# Shaping a minibinder for an ANTAR domain-containing protein

How does a small protein grip a surface where greasy and polar groups sit side by side? This site on an ANTAR domain-containing protein mixes leucine, valine and methionine with glutamine, serine, histidine and charged residues, spread over helices and a loop. A binder has to cover the nonpolar parts without leaving buried polar groups short of partners.

Target sequence: MDSRVRSHSVAIELADELIELERAAWTEQQEGQLTVETSMRVHAAITAHAEATGQPRAQVEQALKKSVRYPDGPPPR

Starting binder, 79 residues: SAKHIAALIFQAVTSDVDENDVDNIVKTTMRKVSSKEELEELIEELEDALEKAPEVLDKKEERILRKIIRKLKKILKRM

Predicted complex (target, then binder):
């Protein structure tokens, strides 16, 4: 009996509030106006979201930045 | 500006950095700094960030930030 079912899929859940915070920070960074306070807010929010959802922090951060910074394409090779 | 450069350093420190990255971060920072006065302002901004660090940084990140500040202060003294 062949039971090699690879049904595991990991989808990173991202809250709209987290996405909007990263979007605001990315906009500030592109304009040369990013501040340490904004960077701290994003960092803390990623940590809190990962803890609340049981998702790995590194994967949450990667998915968040990919969705905001590269909305139309794959990441650079 | 010194505030923006500090924000970029903080972002770099929190992006899965280790001690091997410190010299590259300092090098990159010095390419952005345009004057002795701007470097002085940058160091002040980073020290302010470090004061808040226990709330947001883990111990590794805090250690790396302290090392970056120390190297920047060393450069400042040669200017």
């Amino acid at each position: 009996m062949d039971s090699r079912v690879r049904s595991h899929s990991v989808a990173i859940e991202l809250a709209d509030e987290l996405i909007e915070l990263e979007r605001a920070a990315w906009t500030e960074q592109q304009e040369g106006q990013l501040t340490v306070e904004t960077s701290m807010r994003v960092h803390a929010a990623i940590t809190a979201h990962a803890e609340a959802t049981g998702q790995p922090r590194a994967q949450v951060e990667q998915a968040l930045k990919k969705s905001v910074r590269y909305p139309d394409g794959p990441p650079p090779r | 500006s010194a505030k923006h450069i500090a924000a970029l350093i903080f972002q770099a420190v929190t992006s899965d950095v280790d001690e091997n990255d410190v010299d590259n971060i300092v090098k990159t920072t010095m390419r952005k700094v345009s004057s002795k006065e701007e470097l002085e302002e940058l160091i002040e901004e980073l020290e302010d960030a470090l004061e808040k660090a226990p709330e947001v940084l883990d111990k590794k990140e805090e250690r790396i930030l302290r090392k970056i500040i120390r190297k920047l202060k060393k450069i400042l003294k040669r200017m």

All structures and binding effects here are model predictions, and experiments might show something different. Each variant is built on the incumbent, the best design so far, and compared with it. Residues belong to the binder unless marked as the target's.

## 1. T14S and L57F

Q: Are T14S and L57F predicted to strengthen or weaken binding?

A: They are predicted to weaken it. In the starting design, T14 in helix 1 rests against target H43, which the loop residue L57 only grazes. Serine removes a methyl group and phenylalanine adds bulk near the same histidine, but the variant cannot be placed reliably, so the cause is unclear.

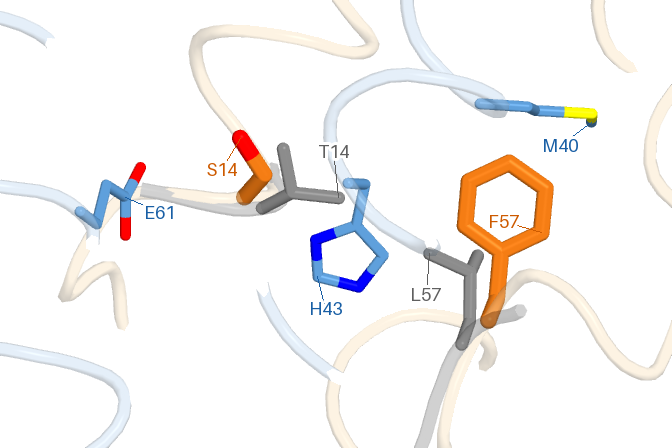
T14S and L57F are laid onto the earlier design's pose near target M40, H43 and E61, with old side chains gray, new ones orange and target residues blue. In every panel, a dashed line is a polar contact in that particular model; the description keeps to bonds found in a majority of the models.

## 2. H4W and K52E

Q: How does the variant with H4W and K52E compare with the incumbent?

A: It probably underperforms it. H4 in helix 1 lies against target Q29, G32 and L34 and hydrogen-bonds to that leucine's backbone, while K52 in helix 3 leans on target M40. No dependable complex emerges, so either the larger ring or the reversed charge could be responsible.

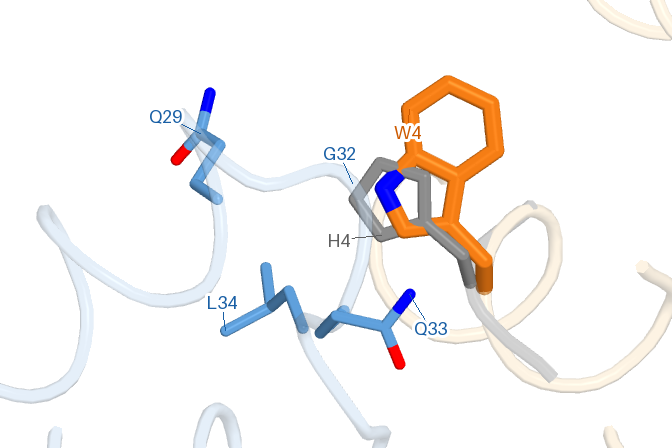
H4W is shown beside target Q29, G32, Q33 and L34.

## 3. V56S and E61L

Q: Should I worry that V56S and E61L might wreck binding?

A: Yes, binding is predicted to worsen. The loop residue V56 sits against target M40 and H43, and its backbone hydrogen-bonds to the histidine. Binder E61, in helix 4, hardly reaches target H43. The new arrangement is uncertain, though serine plausibly covers the methionine less well than valine.

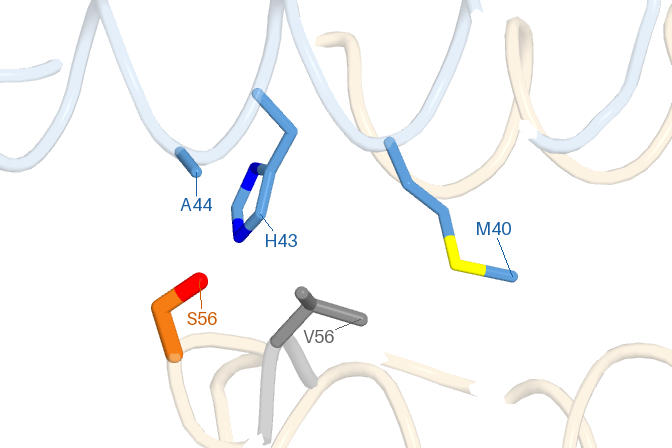
V56S appears with target M40, H43 and A44.

## 4. A7I and L8T

Q: Are A7I and L8T harmful or helpful to the complex?

A: Very harmful, by prediction. In helix 1, A7 nestles against target L34, T35 and V36, and L8 meets target Q29. The variant finds no convincing fit. Branched isoleucine may be too large for the alanine's space, although losing the leucine could also matter.

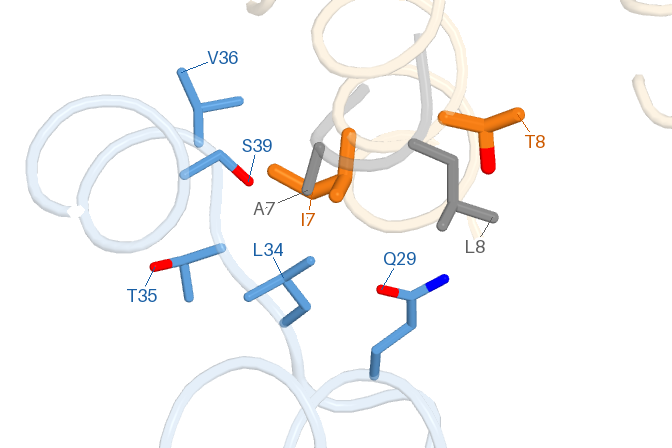
A7I and L8T are drawn with target Q29, L34, T35, V36 and S39.

## 5. T14Q and V56L

Q: Should T14Q and V56L tighten or loosen binding?

A: They are predicted to loosen it greatly. T14 and V56 both touch target H43, and V56 also touches target M40. Lengthening both side chains at once might crowd the histidine, but without a trustworthy structure neither change can be singled out.

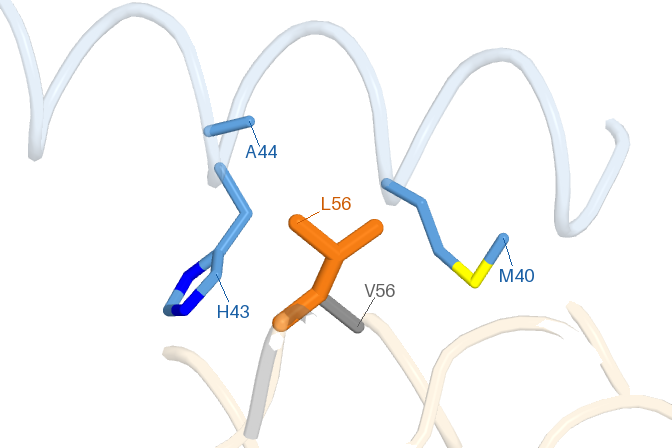
V56L is shown near target M40, H43 and A44.

## 6. H4F and F10M

Q: How do H4F and F10M affect the binder relative to the incumbent?

A: The variant probably outperforms it, and both changes carry forward. F4 gives up the histidine's hydrogen bond and lies along target G32, Q33 and L34. M10, also in helix 1, keeps the phenylalanine's contacts with target V36 and M40 but not with target S39, and K52 leaves target M40.

A nonpolar ring may suit the target loop, or flexible methionine may settle more easily on the greasy patch. The credit cannot be divided.

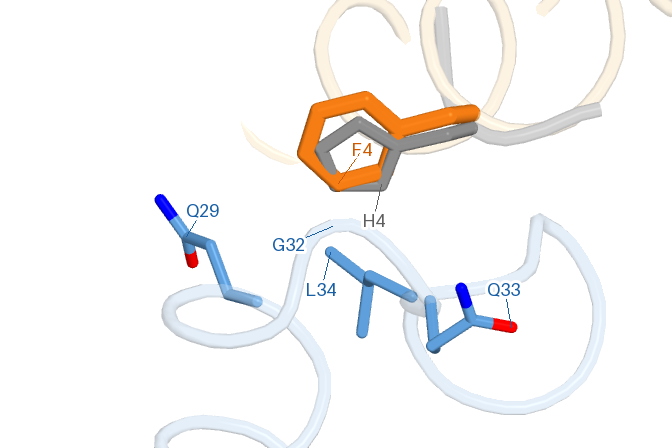
H4F appears beside target Q29, G32, Q33 and L34.

## 7. F4V and A7R

Q: Is there reason to fear for binding with F4V and A7R?

A: Yes, it is predicted to worsen sharply. Valine replaces the ring lying along the target loop. Arginine goes where A7 fits against target L34, T35 and V36, with its backbone hydrogen-bonded to target S39. No reliable pose results, perhaps because such a close approach leaves little room for a long, charged side chain.

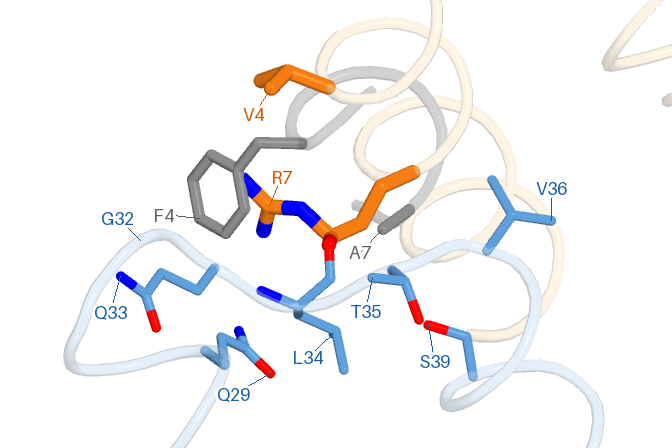
A7R and F4V are shown with target Q29, G32 through V36, and S39.

## 8. A7G and A53Y

Q: Do A7G and A53Y harm or help the complex?

A: They are predicted to help greatly, and this variant becomes the incumbent. G7 sheds the alanine's packing but keeps the backbone hydrogen bond to target S39. In the binder loop, A53 only brushes target M40, whereas Y53 covers target V36 and M40.

Nearby, Q11 gains contact with target L34, V56 with target A44 and L57 with target M40, while S15 loses a hydrogen bond to target K65. Glycine may let helix 1 settle closer while tyrosine extends the nonpolar cover, though neither is tested alone.

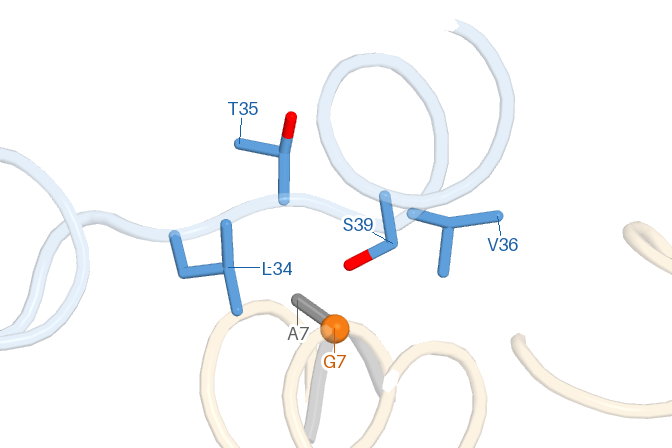
A7G is drawn with target L34, T35, V36 and S39.

## 9. G7N and D16Y

Q: Is binding expected to be stronger or weaker with G7N and D16Y?

A: Much weaker, the prediction says. G7 holds its backbone close to target S39, and the loop residue D16 rests on target A58. The variant has no credible placement. Asparagine may obstruct the close approach, but the bulky tyrosine is also a suspect.

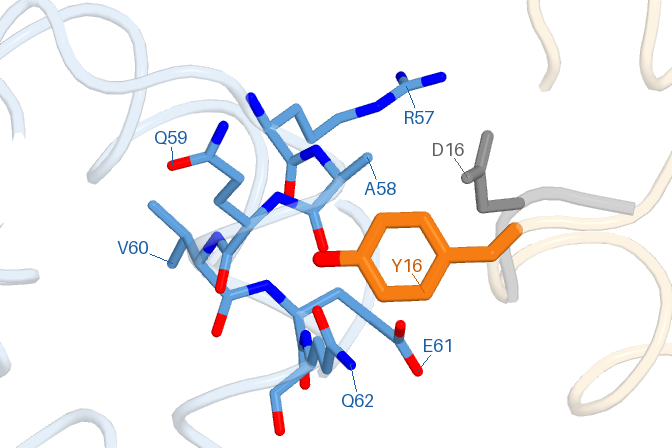
D16Y is laid onto the earlier design's pose beside target R57 through Q62.

## 10. G7N and V56L

Q: How does pairing G7N with V56L measure up against the incumbent?

A: It probably falls far short. V56 in the incumbent touches target M40, H43 and A44, and G7 bonds to target S39, but the new contacts cannot be trusted. A second large loss involving G7N, with a different partner, points toward the asparagine without proving it.

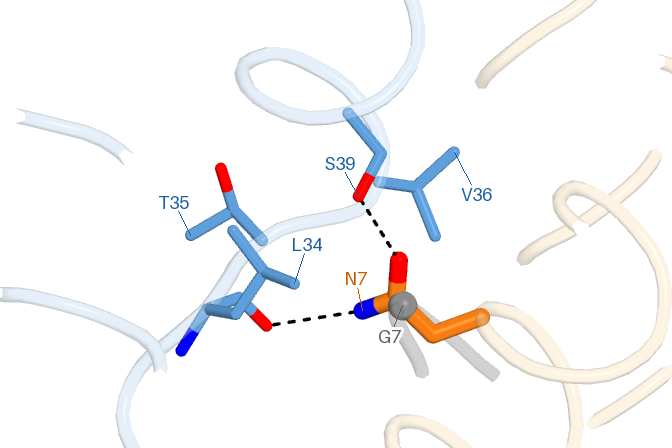
G7N appears with target L34, T35, V36 and S39.

## 11. Y53R and L57V

Q: Might Y53R and L57V spoil binding?

A: Yes, a large drop is predicted. R53 still reaches target M40 but loses the tyrosine's contact with target V36. V57 leaves target M40 and only skims target H43. M10 gains contact with target S39, while binder D58 and E61 lose their salt bridges to target R57. Thinner cover over the nonpolar patch is a likely cost.

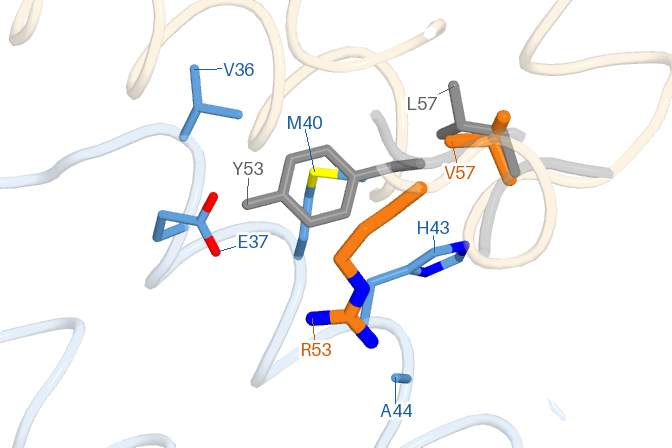
Y53R and L57V are shown with target V36, E37, M40, H43 and A44.

## 12. S15Y and Y53D

Q: Is the combination of S15Y and Y53D harmful or helpful?

A: It is predicted to be very harmful. In a binder loop, S15 hydrogen-bonds to target E61, whereas Y15 bonds to target E22 and lies against target I46 and K65. D53 loses target V36 and scarcely meets target M40, which L57 also leaves. The new tyrosine contacts may be unable to repay putting a short, charged side chain beside the greasy patch.

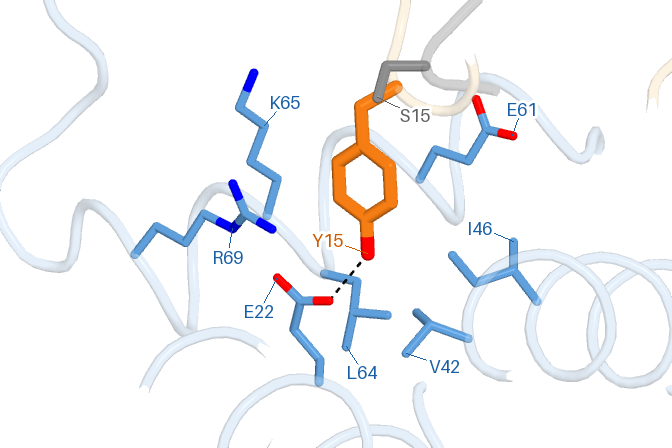
S15Y is drawn among target E22, V42, I46, E61, L64, K65 and R69.

## 13. D16F and A49S

Q: Are D16F and A49S likely to strengthen or weaken binding?

A: They are predicted to weaken it. F16 keeps the aspartate's contact with target A58 and spreads onto target E61 and Q62. Position 49, in helix 3, just grazes target V36 either way. V56 gains a backbone hydrogen bond to target H43, but the salt bridges to target R57 disappear. These mixed shifts give no clear explanation.

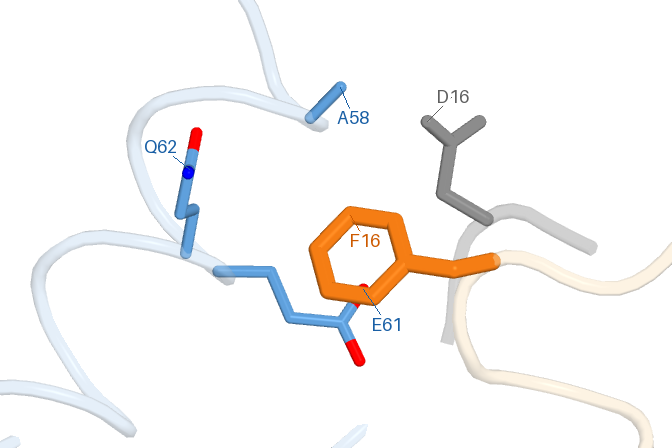
D16F appears beside target A58, E61 and Q62.

## 14. G7E and M10A

Q: Where do G7E and M10A leave the binder relative to the incumbent?

A: Probably far behind it. Glutamate brings bulk and charge to the spot where G7 bonds to target S39, and alanine removes most of the side chain covering target V36 and M40. Either could explain why no well-defined complex is predicted.

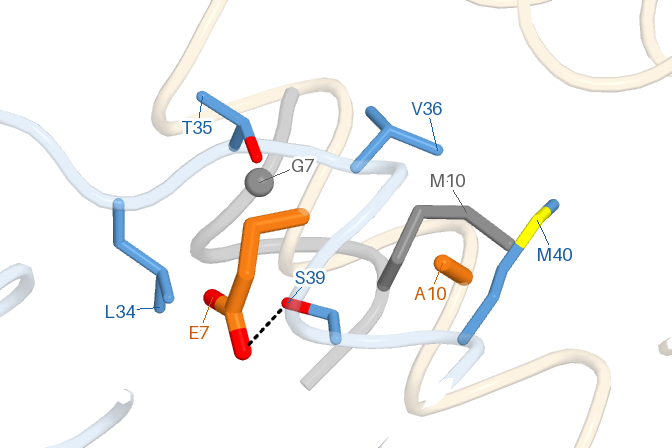
G7E and M10A are shown with target L34, T35, V36, S39 and M40.

## 15. Y53W and D58W

Q: Should I be concerned about Y53W and D58W?

A: Yes, binding is expected to decline. W53 stays on target M40 but trades target V36 for target E37. In the same loop, W58 leans on target R57 in place of the aspartate's salt bridge, and binder E61 loses its bridge too. Gains at T14, S15 and V56 do not rescue the variant. Tryptophan may fit the valine and methionine patch less well than tyrosine.

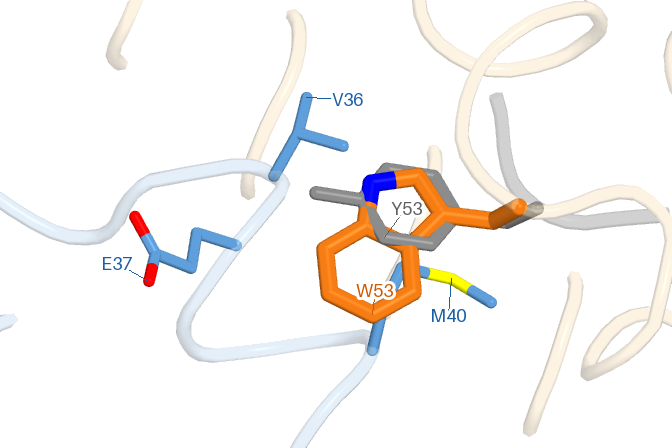
Y53W is drawn with target V36, E37 and M40.

## 16. F4M and Q11F

Q: Do F4M and Q11F hurt or benefit the complex?

A: They are predicted to hurt it badly. M4 retains target G32 but loses the ring's contacts with target Q33 and L34. In helix 1, F11 touches target Q29, L34 and S39, yet cannot make the glutamine's hydrogen bond to target Q29. Reduced loop coverage and a lost polar partner could both contribute.

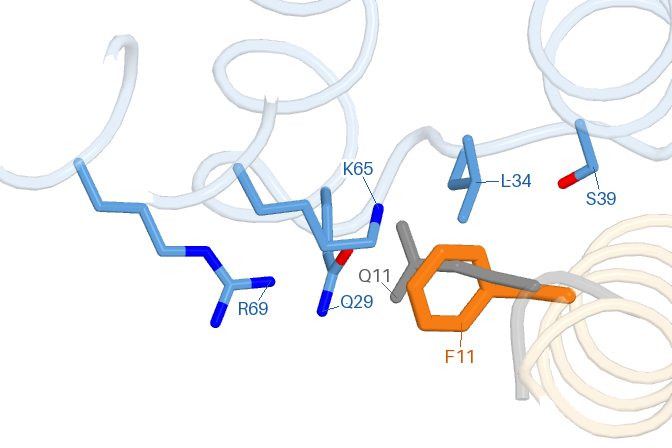
Q11F appears with target Q29, L34, S39, K65 and R69.

## 17. V56L and E61Q

Q: Are V56L and E61Q predicted to strengthen or weaken binding?

A: They are predicted to strengthen it, and both join the incumbent. L56 keeps the valine's contacts with target M40 and A44, and exchanges packing against target H43 for a backbone hydrogen bond to it. Q61 hardly meets that histidine, giving up the glutamate's hydrogen bond and packing there. The salt bridges from binder E61 and D58 to target R57 vanish, while T14 gains target M40 and S15 bonds to target K65.

Those bridges therefore seem dispensable. The earlier losses involving V56L may owe more to its partners, T14Q and G7N.

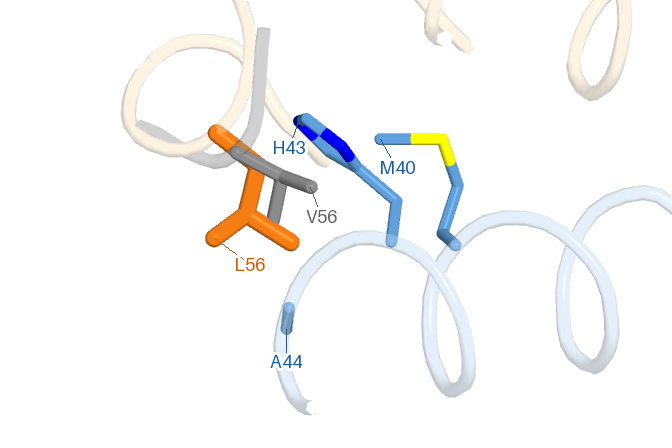
V56L is shown beside target M40, H43 and A44.

## 18. A6E and L56F

Q: How does the variant with A6E and L56F fare against the incumbent?

A: It probably does far worse. In helix 1, E6 presses on target V36, which alanine only brushes. F56 keeps the leucine's contacts and adds packing against target H43, but L57 loses target M40. The ring may displace its neighbor, or the charge may be poorly suited to the valine.

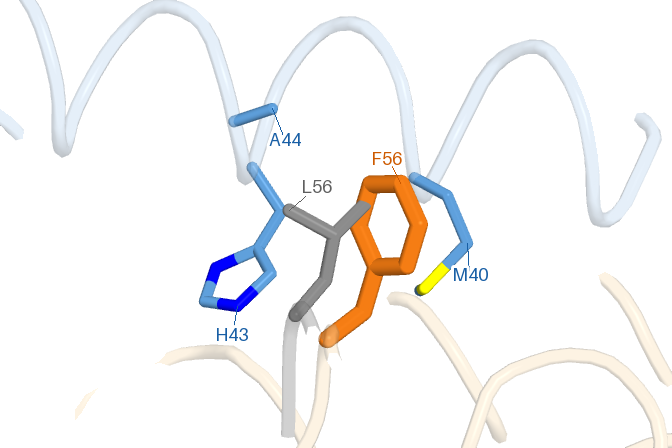
L56F is drawn with target M40, H43 and A44.

## 19. F4Y and G7A

Q: Could F4Y and G7A undermine binding?

A: Yes, it is predicted to worsen. Y4 keeps target G32, Q33 and L34, and swaps packing against target Q29 for a hydrogen bond to its backbone. A7 keeps the bond to target S39 and regains target L34, T35 and V36, but Q11 loses target L34. Even a methyl group may hold the helix slightly away, though the tyrosine hydroxyl could share the blame.

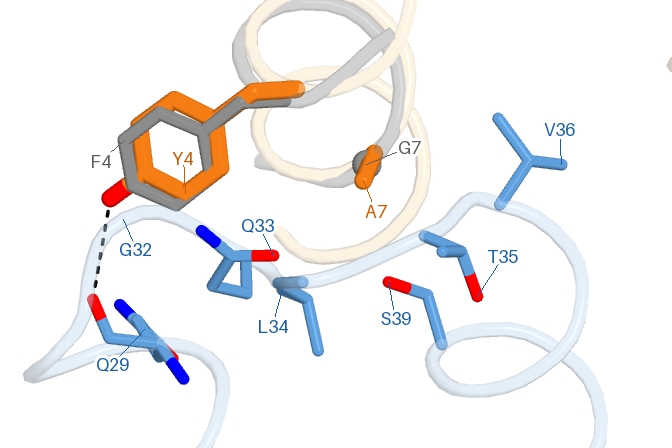
F4Y and G7A appear with target Q29, G32 through V36, and S39.

## What this target wants from a binder

The overall best design is variant 17, which carries H4F, A7G, F10M, A53Y, V56L and E61Q. It is predicted to bind far better than the start, with a confidently modelled interface.

Final sequence: SAKFIAGLIMQAVTSDVDENDVDNIVKTTMRKVSSKEELEELIEELEDALEKYPELLDKKQERILRKIIRKLKKILKRM

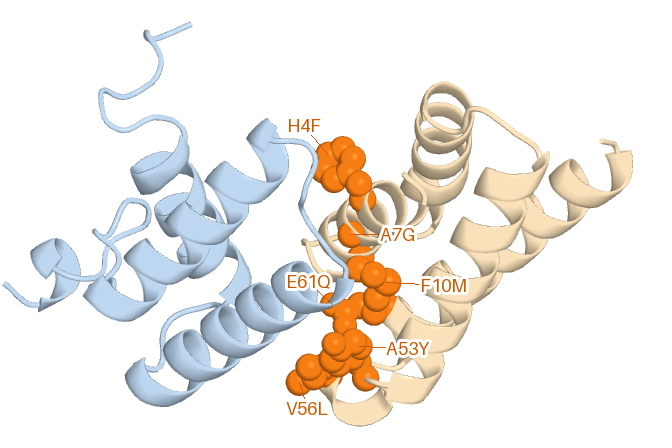
The whole final complex shows the target in pale blue and the binder in pale orange, with side chains that differ from the start as orange spheres.

Because every change comes paired with another, preferences at single positions are inferences. The predictions favor nonpolar cover centered on target M40: methionine at 10 and tyrosine at 53, both also reaching target V36, with leucines at 56 and 57. Along helix 1 they favor phenylalanine at 4 against the target loop, and glycine at 7, whose backbone bonds to target S39. Around this core, they favor keeping L8 and the hydrogen-bonding Q11 at target Q29, T14 against target M40 and H43, and the small, polar S15 bonded to target E61 and K65.

The predictions disfavor variants with bulk or charge at 7, charge or tryptophan at 53, a nonaromatic residue at 4, or serine or phenylalanine at 56. Salt bridges to target R57 appear optional, and extra aromatic contacts at 15, 16 or 58 bring no predicted gain in the pairings tried.